Designing a minibinder against an IPExxxVDY family protein

The surface this binder covers is a helix rich in aromatic and basic side chains, together with the loops around it. It belongs to an IPExxxVDY family protein from Flavobacteriaceae. Every structure and binding outcome here is computed, and none has been measured.

Target: MTAHKINIDDFDDSDYKVIAIHSGLEDFRIAYFINKILNTRLSICPEQIELKVENTYALFNHYSYTDLDHDVLWNLIPNKTHFQSVIKESTSLFNEQDTAFRSYIYLLPELKSVDFLLKIDDIDEAFDIDLVIDKIKTLRFVSLVYELQQNKIKNKNNLIF

Starting binder, 63 residues: DEQEEELEEIDEALAALEEILEEEGEDVASNWDVVVSQLGDLSPDLILLLKDYWRSYLRRRRR

Backbone model:
């Protein structure tokens, strides 16, 4: 008897939290400060996160760190990326300034003001997200940091990587 | 404050790395062990930041 595909609801049994970070720092700089304040070793992954856009992919840097002592996986991803592909338009001539608008693609387009997503996987009920947020608040170059409630994320499939 | 001074230290280290990448040939620039050997004594945290920057640089340059 071959097992059938598990539906999406069963697959969502994994416990994770997402922290939204607002900062003007570049991704490698914010990763550095997060590593210092949280005692993590986030480092850039060789593979970028791919988001399908028409017939191509937008590519997002992905920093990861596996905490083997607590069996927790940390992921830092910028919420936006520059998309440099020339879009082949079949629209009318009055679409004159689409290039400026098309220069950014968002991982969570419903949350365009969020600069970085810190996704923490495989957490248990003892995980203290408020402590993590309080530590990130000590970074002067972070203007806002908060837990992103999962019911406010419409594009959850974009966080599977 | 301490974080501003640290950001300035990062900028200095990045400038040194960028100088090496500009002056050296592709065979040197693509070899982290060689590149990092030309940087002075740096903290482990700063070396990790520079490696992340260097990996991104190589990815952009080849594309």
């Amino acid at each position: 008897m071959t097992a059938h595909k598990i539906n999406i609801d069963d697959f969502d049994d994994s416990d994770y939290k997402v922290i939204a970070i607002h900062s003007g720092l570049e991704d490698f700089r914010i990763a550095y400060f997060i590593n210092k304040i949280l005692n993590t070793r986030l480092s850039i992954c060789p593979e970028q996160i791919e988001l399908k856009v028409e017939n191509t992919y937008a590519l997002f840097n992905h920093y990861s760190y596996t905490d083997l002592d607590h069996d927790v996986l940390w992921n830092l991803i910028p919420n936006k990326t520059h998309f440099q592909s020339v879009i082949k338009e079949s629209t009318s001539l009055f679409n004159e300034q689409d290039t400026a608008f098309r220069s950014y693609i968002y991982l969570l387009p419903e949350l365009k003001s969020v600069d970085f997503l810190l996704k923490i996987d495989d957490i248990d009920e003892a995980f203290d997200i408020d402590l993590v947020i309080d530590k990130i608040k000590t970074l002067r170059f972070v203007s806002l940091v908060y837990e992103l409630q999962q019911n406010k994320i419409k594009n959850k499939n974009n966080l599977i990587f | 404050d301490e974080q501003e001074e640290e950001l300035e230290e990062i900028d200095e280290a990045l400038a040194a790395l960028e100088e090496i990448l500009e002056e050296e040939g592709e065979d040197v620039a693509s070899n982290w062990d060689v590149v990092v050997s030309q940087l002075g004594d740096l903290s482990p945290d700063l070396i990790l930041l520079l490696k992340d920057y260097w990996r991104s640089y190589l990815r952009r340059r080849r594309r």

The target helix displays F28, Y32 and F33 beside the positively charged R29 and K36. The binder's first helix lies across these and reaches the target's T138 to F141. Its fourth helix runs from target Y32 along the loop that begins at R41. Each mutant is made from, and compared with, the best design so far, and swaps always refer to binder residues.

1. L46→F and L49→V change the fourth helix, where L46 grazes target Y32 and L49 rests against F28 and Y32. The mutant is a far poorer predicted binder. It cannot be placed reliably on the target, so there are no new contacts to read, and either swap could be responsible.

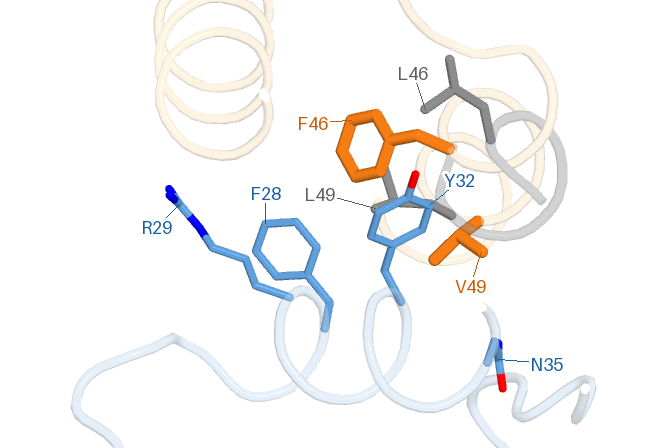
L49→V and L46→F near target F28, R29, Y32 and N35, with old side chains in gray, new ones in orange and target residues in blue. In every panel, a dashed line is a polar contact in that particular model; the text goes by what most predictions agree on, which may be fewer bonds.

2. Next come Q3→E, D45→E and Y53→L. Q3 hydrogen-bonds to the target backbone at T138 and R140, D45 forms a salt bridge with target R41, and Y53 leans on target F28. Together the swaps are predicted to destabilize the complex severely. E3 loses the T138 bond, E45 loses the salt bridge, and L53 has no lasting contact. These losses probably add up.

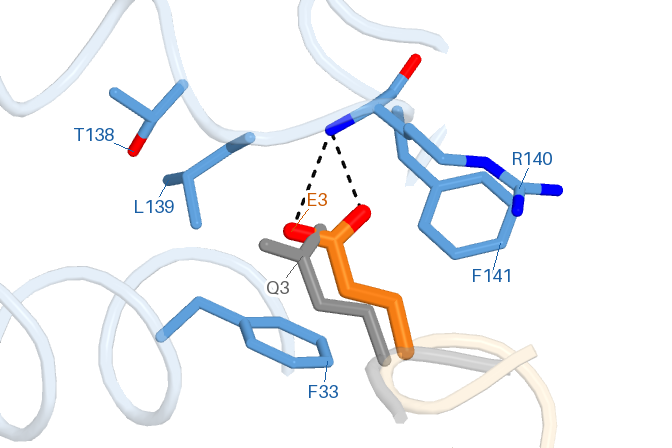
Q3→E beside target F33 and T138 to F141.

3. This mutant carries L7→M and D45→L. L7 sits against target F33 and F141, while D45 touches Y32 and K36 alongside its bridge to R41. The pair is expected to enhance affinity, and both swaps are kept. M7 now also reaches target L25 and R29, and L45 lies against Y32, N35, K36 and R41. Flexible methionine may fill its hollow more fully, while leucine may gain more from the carbon stems of lysine and arginine than aspartate did from charge.

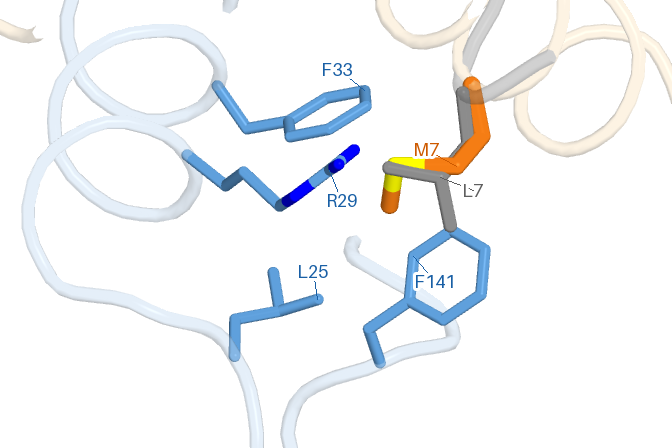
L7→M among target L25, R29, F33 and F141.

4. E6→D, L14→K and L49→A arrive together. E6 hydrogen-bonds to target Y32 and pairs with K36, L14 touches target F28, and L49 contacts both F28 and Y32. The result is a better predicted binder and becomes the best design so far. D6 keeps the K36 bridge, and K14 adds one to target E26 while staying on F28, despite the like charge of R29 nearby. A49 touches only Y32, and binder I10 now meets F28. The new charge pair and a closer fit may both help.

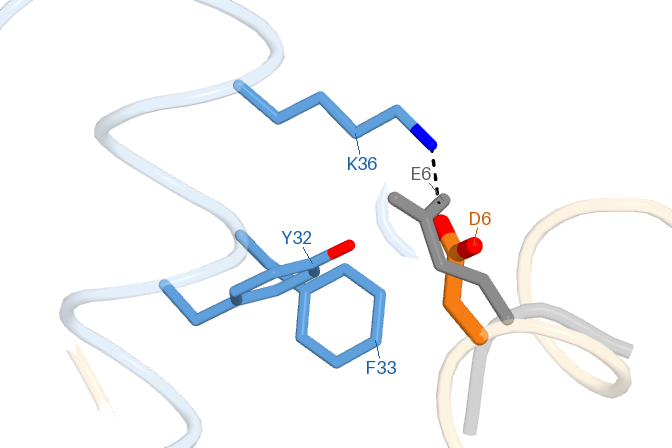
E6→D next to target Y32, F33 and K36.

5. Y53→H and R55→V alter the tyrosine on target F28 and an arginine that hydrogen-bonds to the backbone of target I44. Predicted affinity is essentially unchanged, and neither swap is kept. H53 still meets F28, and V55 touches I44 without the hydrogen bond, which therefore looks dispensable.

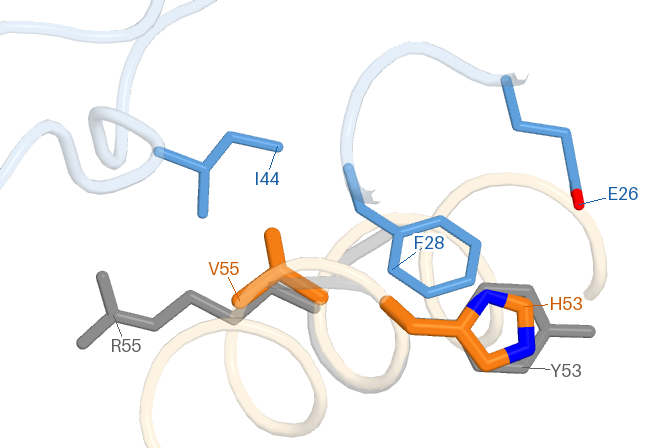
Y53→H and R55→V with target E26, F28 and I44.

6. The swaps are D6→N, R59→Q and R62→V. D6 pairs with target K36, R59 hydrogen-bonds to target N61 and the backbone of C45 and P46, and R62 has no stable partner. This combination is expected to reduce affinity. Neutral N6 stays on the target's aromatic rings but loses the salt bridge, while Q59 and V62 make no lasting contact. The missing charge pair and the lost arginine bonds are both plausible causes.

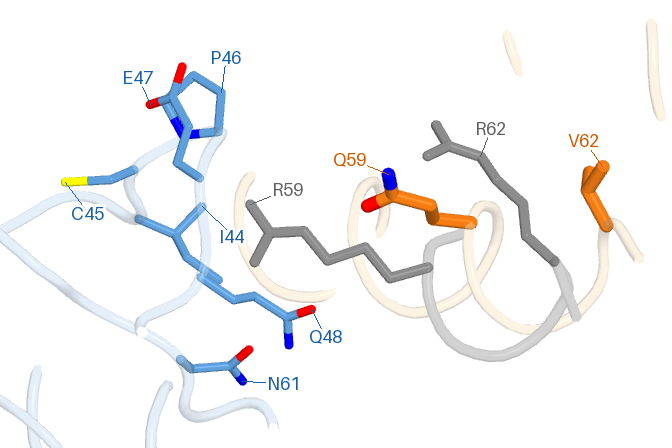
R59→Q and R62→V by target I44 to Q48 and N61.

7. L45→V, L46→V and R63→Y replace the leucine spanning target Y32, N35, K36 and R41, a neighbor that just brushes Y32, and the free terminal residue. A poorer predicted binder results. V45 retains only Y32, while V46 and Y63 engage the target no more than their predecessors. Valine is probably too short at 45, and its branching also suits helices less well.

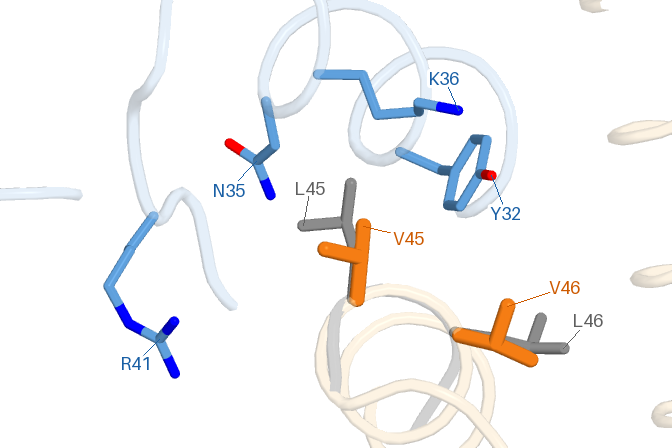
L45→V and L46→V facing target Y32, N35, K36 and R41.

8. D52→S joins R55→V. Both original residues hydrogen-bond to the backbone of target I44, and D52 also touches target S43 and Y63. The complex is predicted to be about as stable as before, so the swaps are set aside. S52 preserves the backbone bond and V55 keeps a simple contact with I44. Position 52 apparently needs no charge.

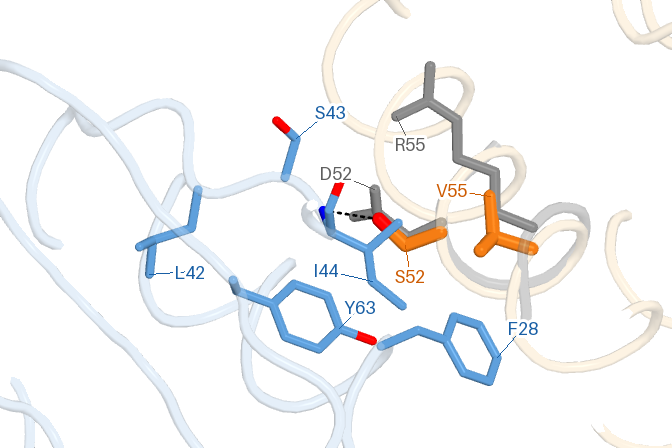
D52→S and R55→V with target F28, L42, S43, I44 and Y63.

9. In E4→R, L48→Q and R60→K, the outgoing E4 pairs with target R140, L48 lies on target R41 and S43, and R60 has no regular contact. Expected affinity holds level, and the best design so far stays. R4 now faces a like charge, Q48 touches only S43, and K60 remains free. Such tolerance suggests that the E4 bridge and the contact with R41 matter little.

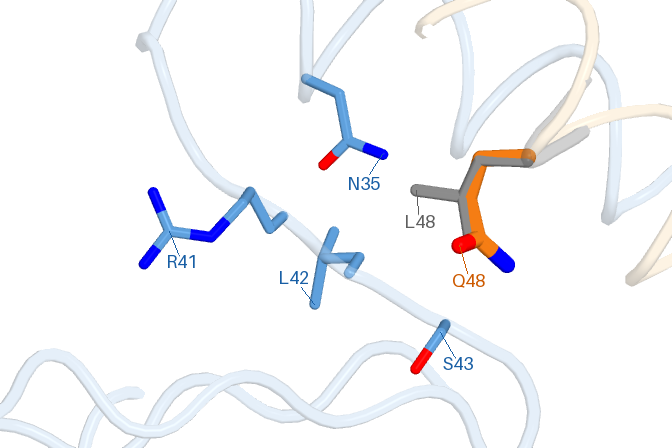
L48→Q near target N35, R41, L42 and S43.

10. A49→L enlarges the alanine on target Y32, and R55→K replaces the arginine bonded to target I44. The swaps are predicted to destabilize the complex. L49 regains F28, but binder I10 loses F28 and R29, and K14 loses its bridge to E26. K55 gives up the backbone bond, as valine did without apparent cost. Suspicion thus falls on leucine, whose bulk may push the first helix out of position.

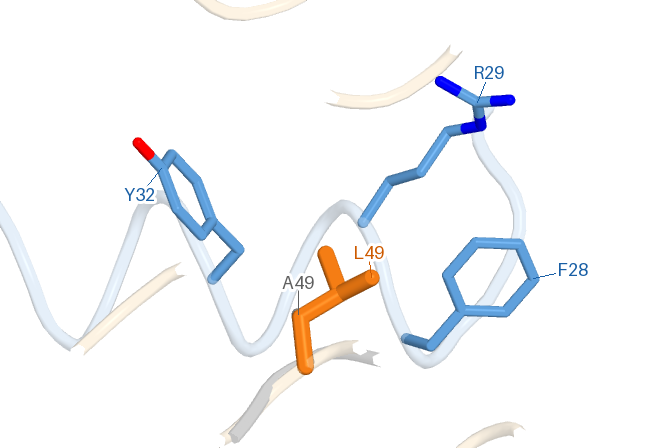
A49→L against target F28, R29 and Y32.

11. D11→W and K14→M change the residues that form salt bridges with target R29 and E26, respectively. Affinity is expected to fall sharply. W11 hardly reaches R29, and M14 keeps only F28. Removing both charge pairs probably leaves this end of the first helix poorly anchored.

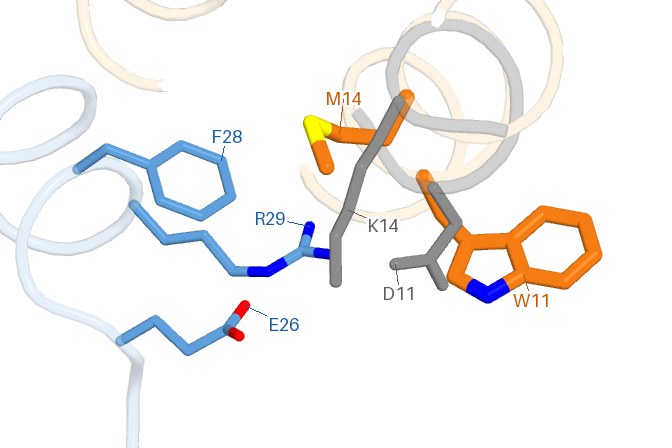
K14→M and D11→W beside target E26, F28 and R29.

12. D1→S, L48→T and R63→Q affect a salt bridge to target R140, the leucine on target R41 and S43, and the unengaged tail. The mutant is neither a better nor a poorer predicted binder and is not adopted. S1 and T48 only skim the target, and Q63 stays free, so these positions seem peripheral.

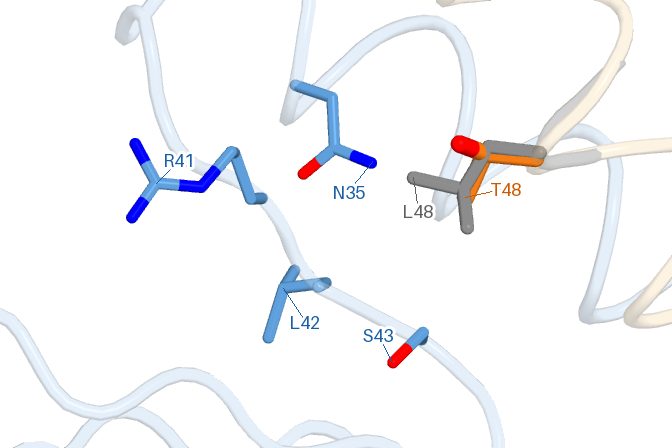
L48→T with target N35, R41, L42 and S43.

13. With D6→S, K14→Q and L45→M, the changes fall on the partners of target K36 and E26 and the leucine beside target Y32. They are expected to reduce affinity. Both salt bridges disappear, although Q14 hydrogen-bonds to R29, and neither S6 nor M45 touches Y32. Weaker charge pairing and thinner coverage of that ring may share the blame.

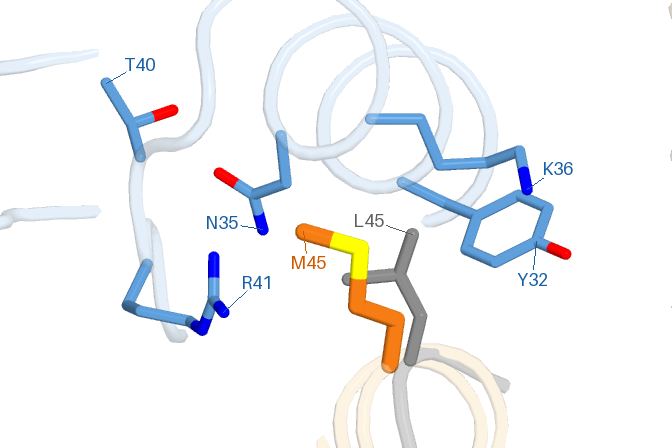
L45→M among target Y32, N35, K36, T40 and R41.

14. K14→L and L45→D restore starting residues, accompanied by L48→T. K14 pairs with target E26, while both leucines contact target R41. The complex is predicted to be less stable. L14 touches only F28, D45 only Y32, and T48 only S43. Since T48 was tolerated earlier, the reversions are the likelier cause.

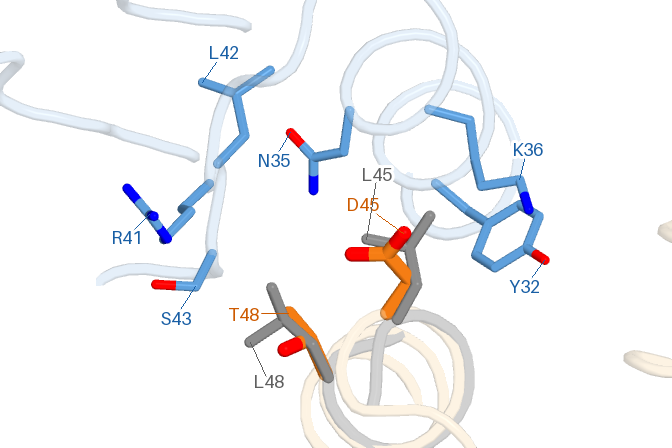
L45→D and L48→T along target Y32, N35, K36 and R41 to S43.

15. D1→N, I10→R and K14→A replace the partners of target R140 and E26, plus the isoleucine nestled among target F28, R29, Y32 and F33. This is a much poorer predicted binder, with no trustworthy bound arrangement to inspect. Chemistry points to R10, which would put a positive charge in a greasy site beside R29, though losing K14 may contribute.

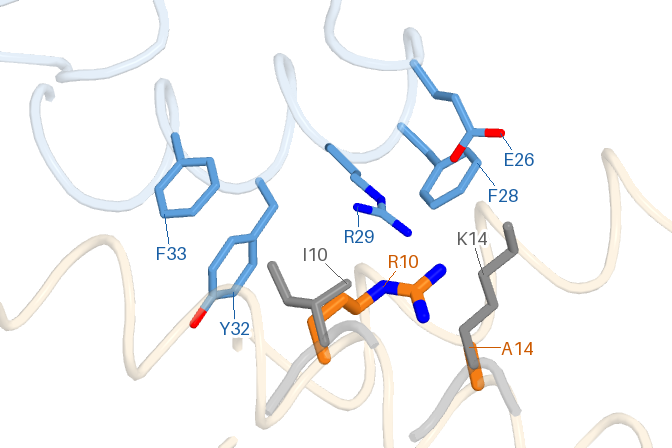
I10→R and K14→A with target E26, F28, R29, Y32 and F33.

16. D27→A, L48→T and Y53→F change a residue with no lasting target contact, the leucine on target R41 and S43, and the tyrosine on target F28. Predicted affinity hardly moves, and the swaps are not kept. A27 stays off the interface, T48 skims it, and F53 still meets F28, suggesting that the tyrosine hydroxyl is unnecessary.

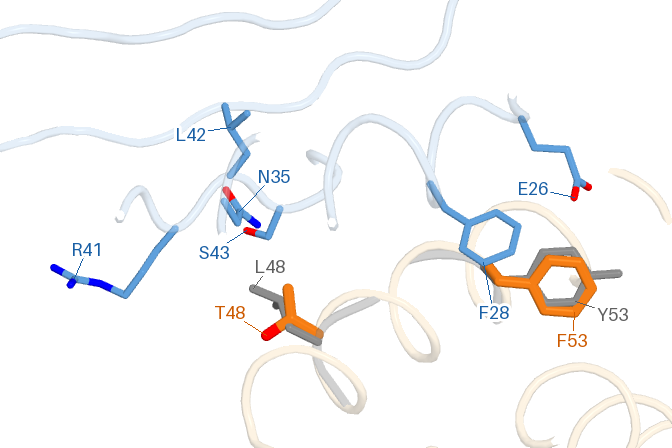
L48→T and Y53→F near target E26, F28, N35 and R41 to S43.

The best design overall is mutant 4, carrying E6→D, L7→M, L14→K, D45→L and L49→A. It is a far better predicted binder than the start, and its interface is modelled with confidence.

Final binder: DEQEEDMEEIDEAKAALEEILEEEGEDVASNWDVVVSQLGDLSPLLILALKDYWRSYLRRRRR

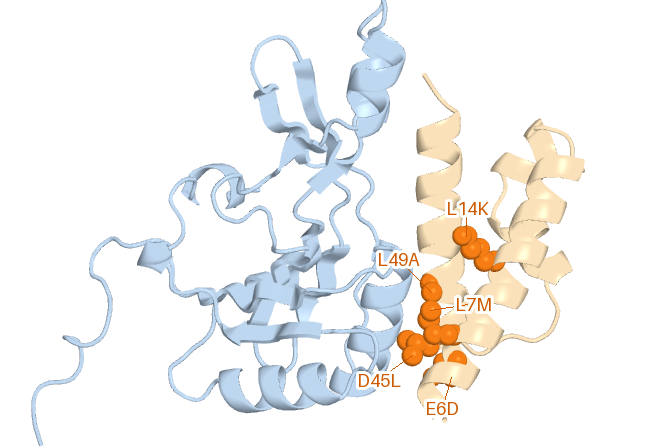
The whole final complex, with the target in pale blue, the binder in pale orange and side chains that differ from the start as orange spheres.

What does this target want? The swaps came in groups, so individual roles are inferred, but the predictions favor a hydrophobic center over target F28, Y32 and F33. In the binder, that means methionine at 7, isoleucine at 10, leucine at 45, a small alanine at 49 and a ring at 53. Around it they favor complementary charges: acids at 6 and 11 for target K36 and R29, and lysine at 14 for target E26. Binder Q3, R59 and a small polar residue at 52 supply hydrogen bonds to the target backbone.

Binder positions 1, 4, 48 and 55 look forgiving. The predictions argue against a charge at 10, a short or acidic side chain at 45, bulk at 49, and removing the charges at 6, 11 and 14.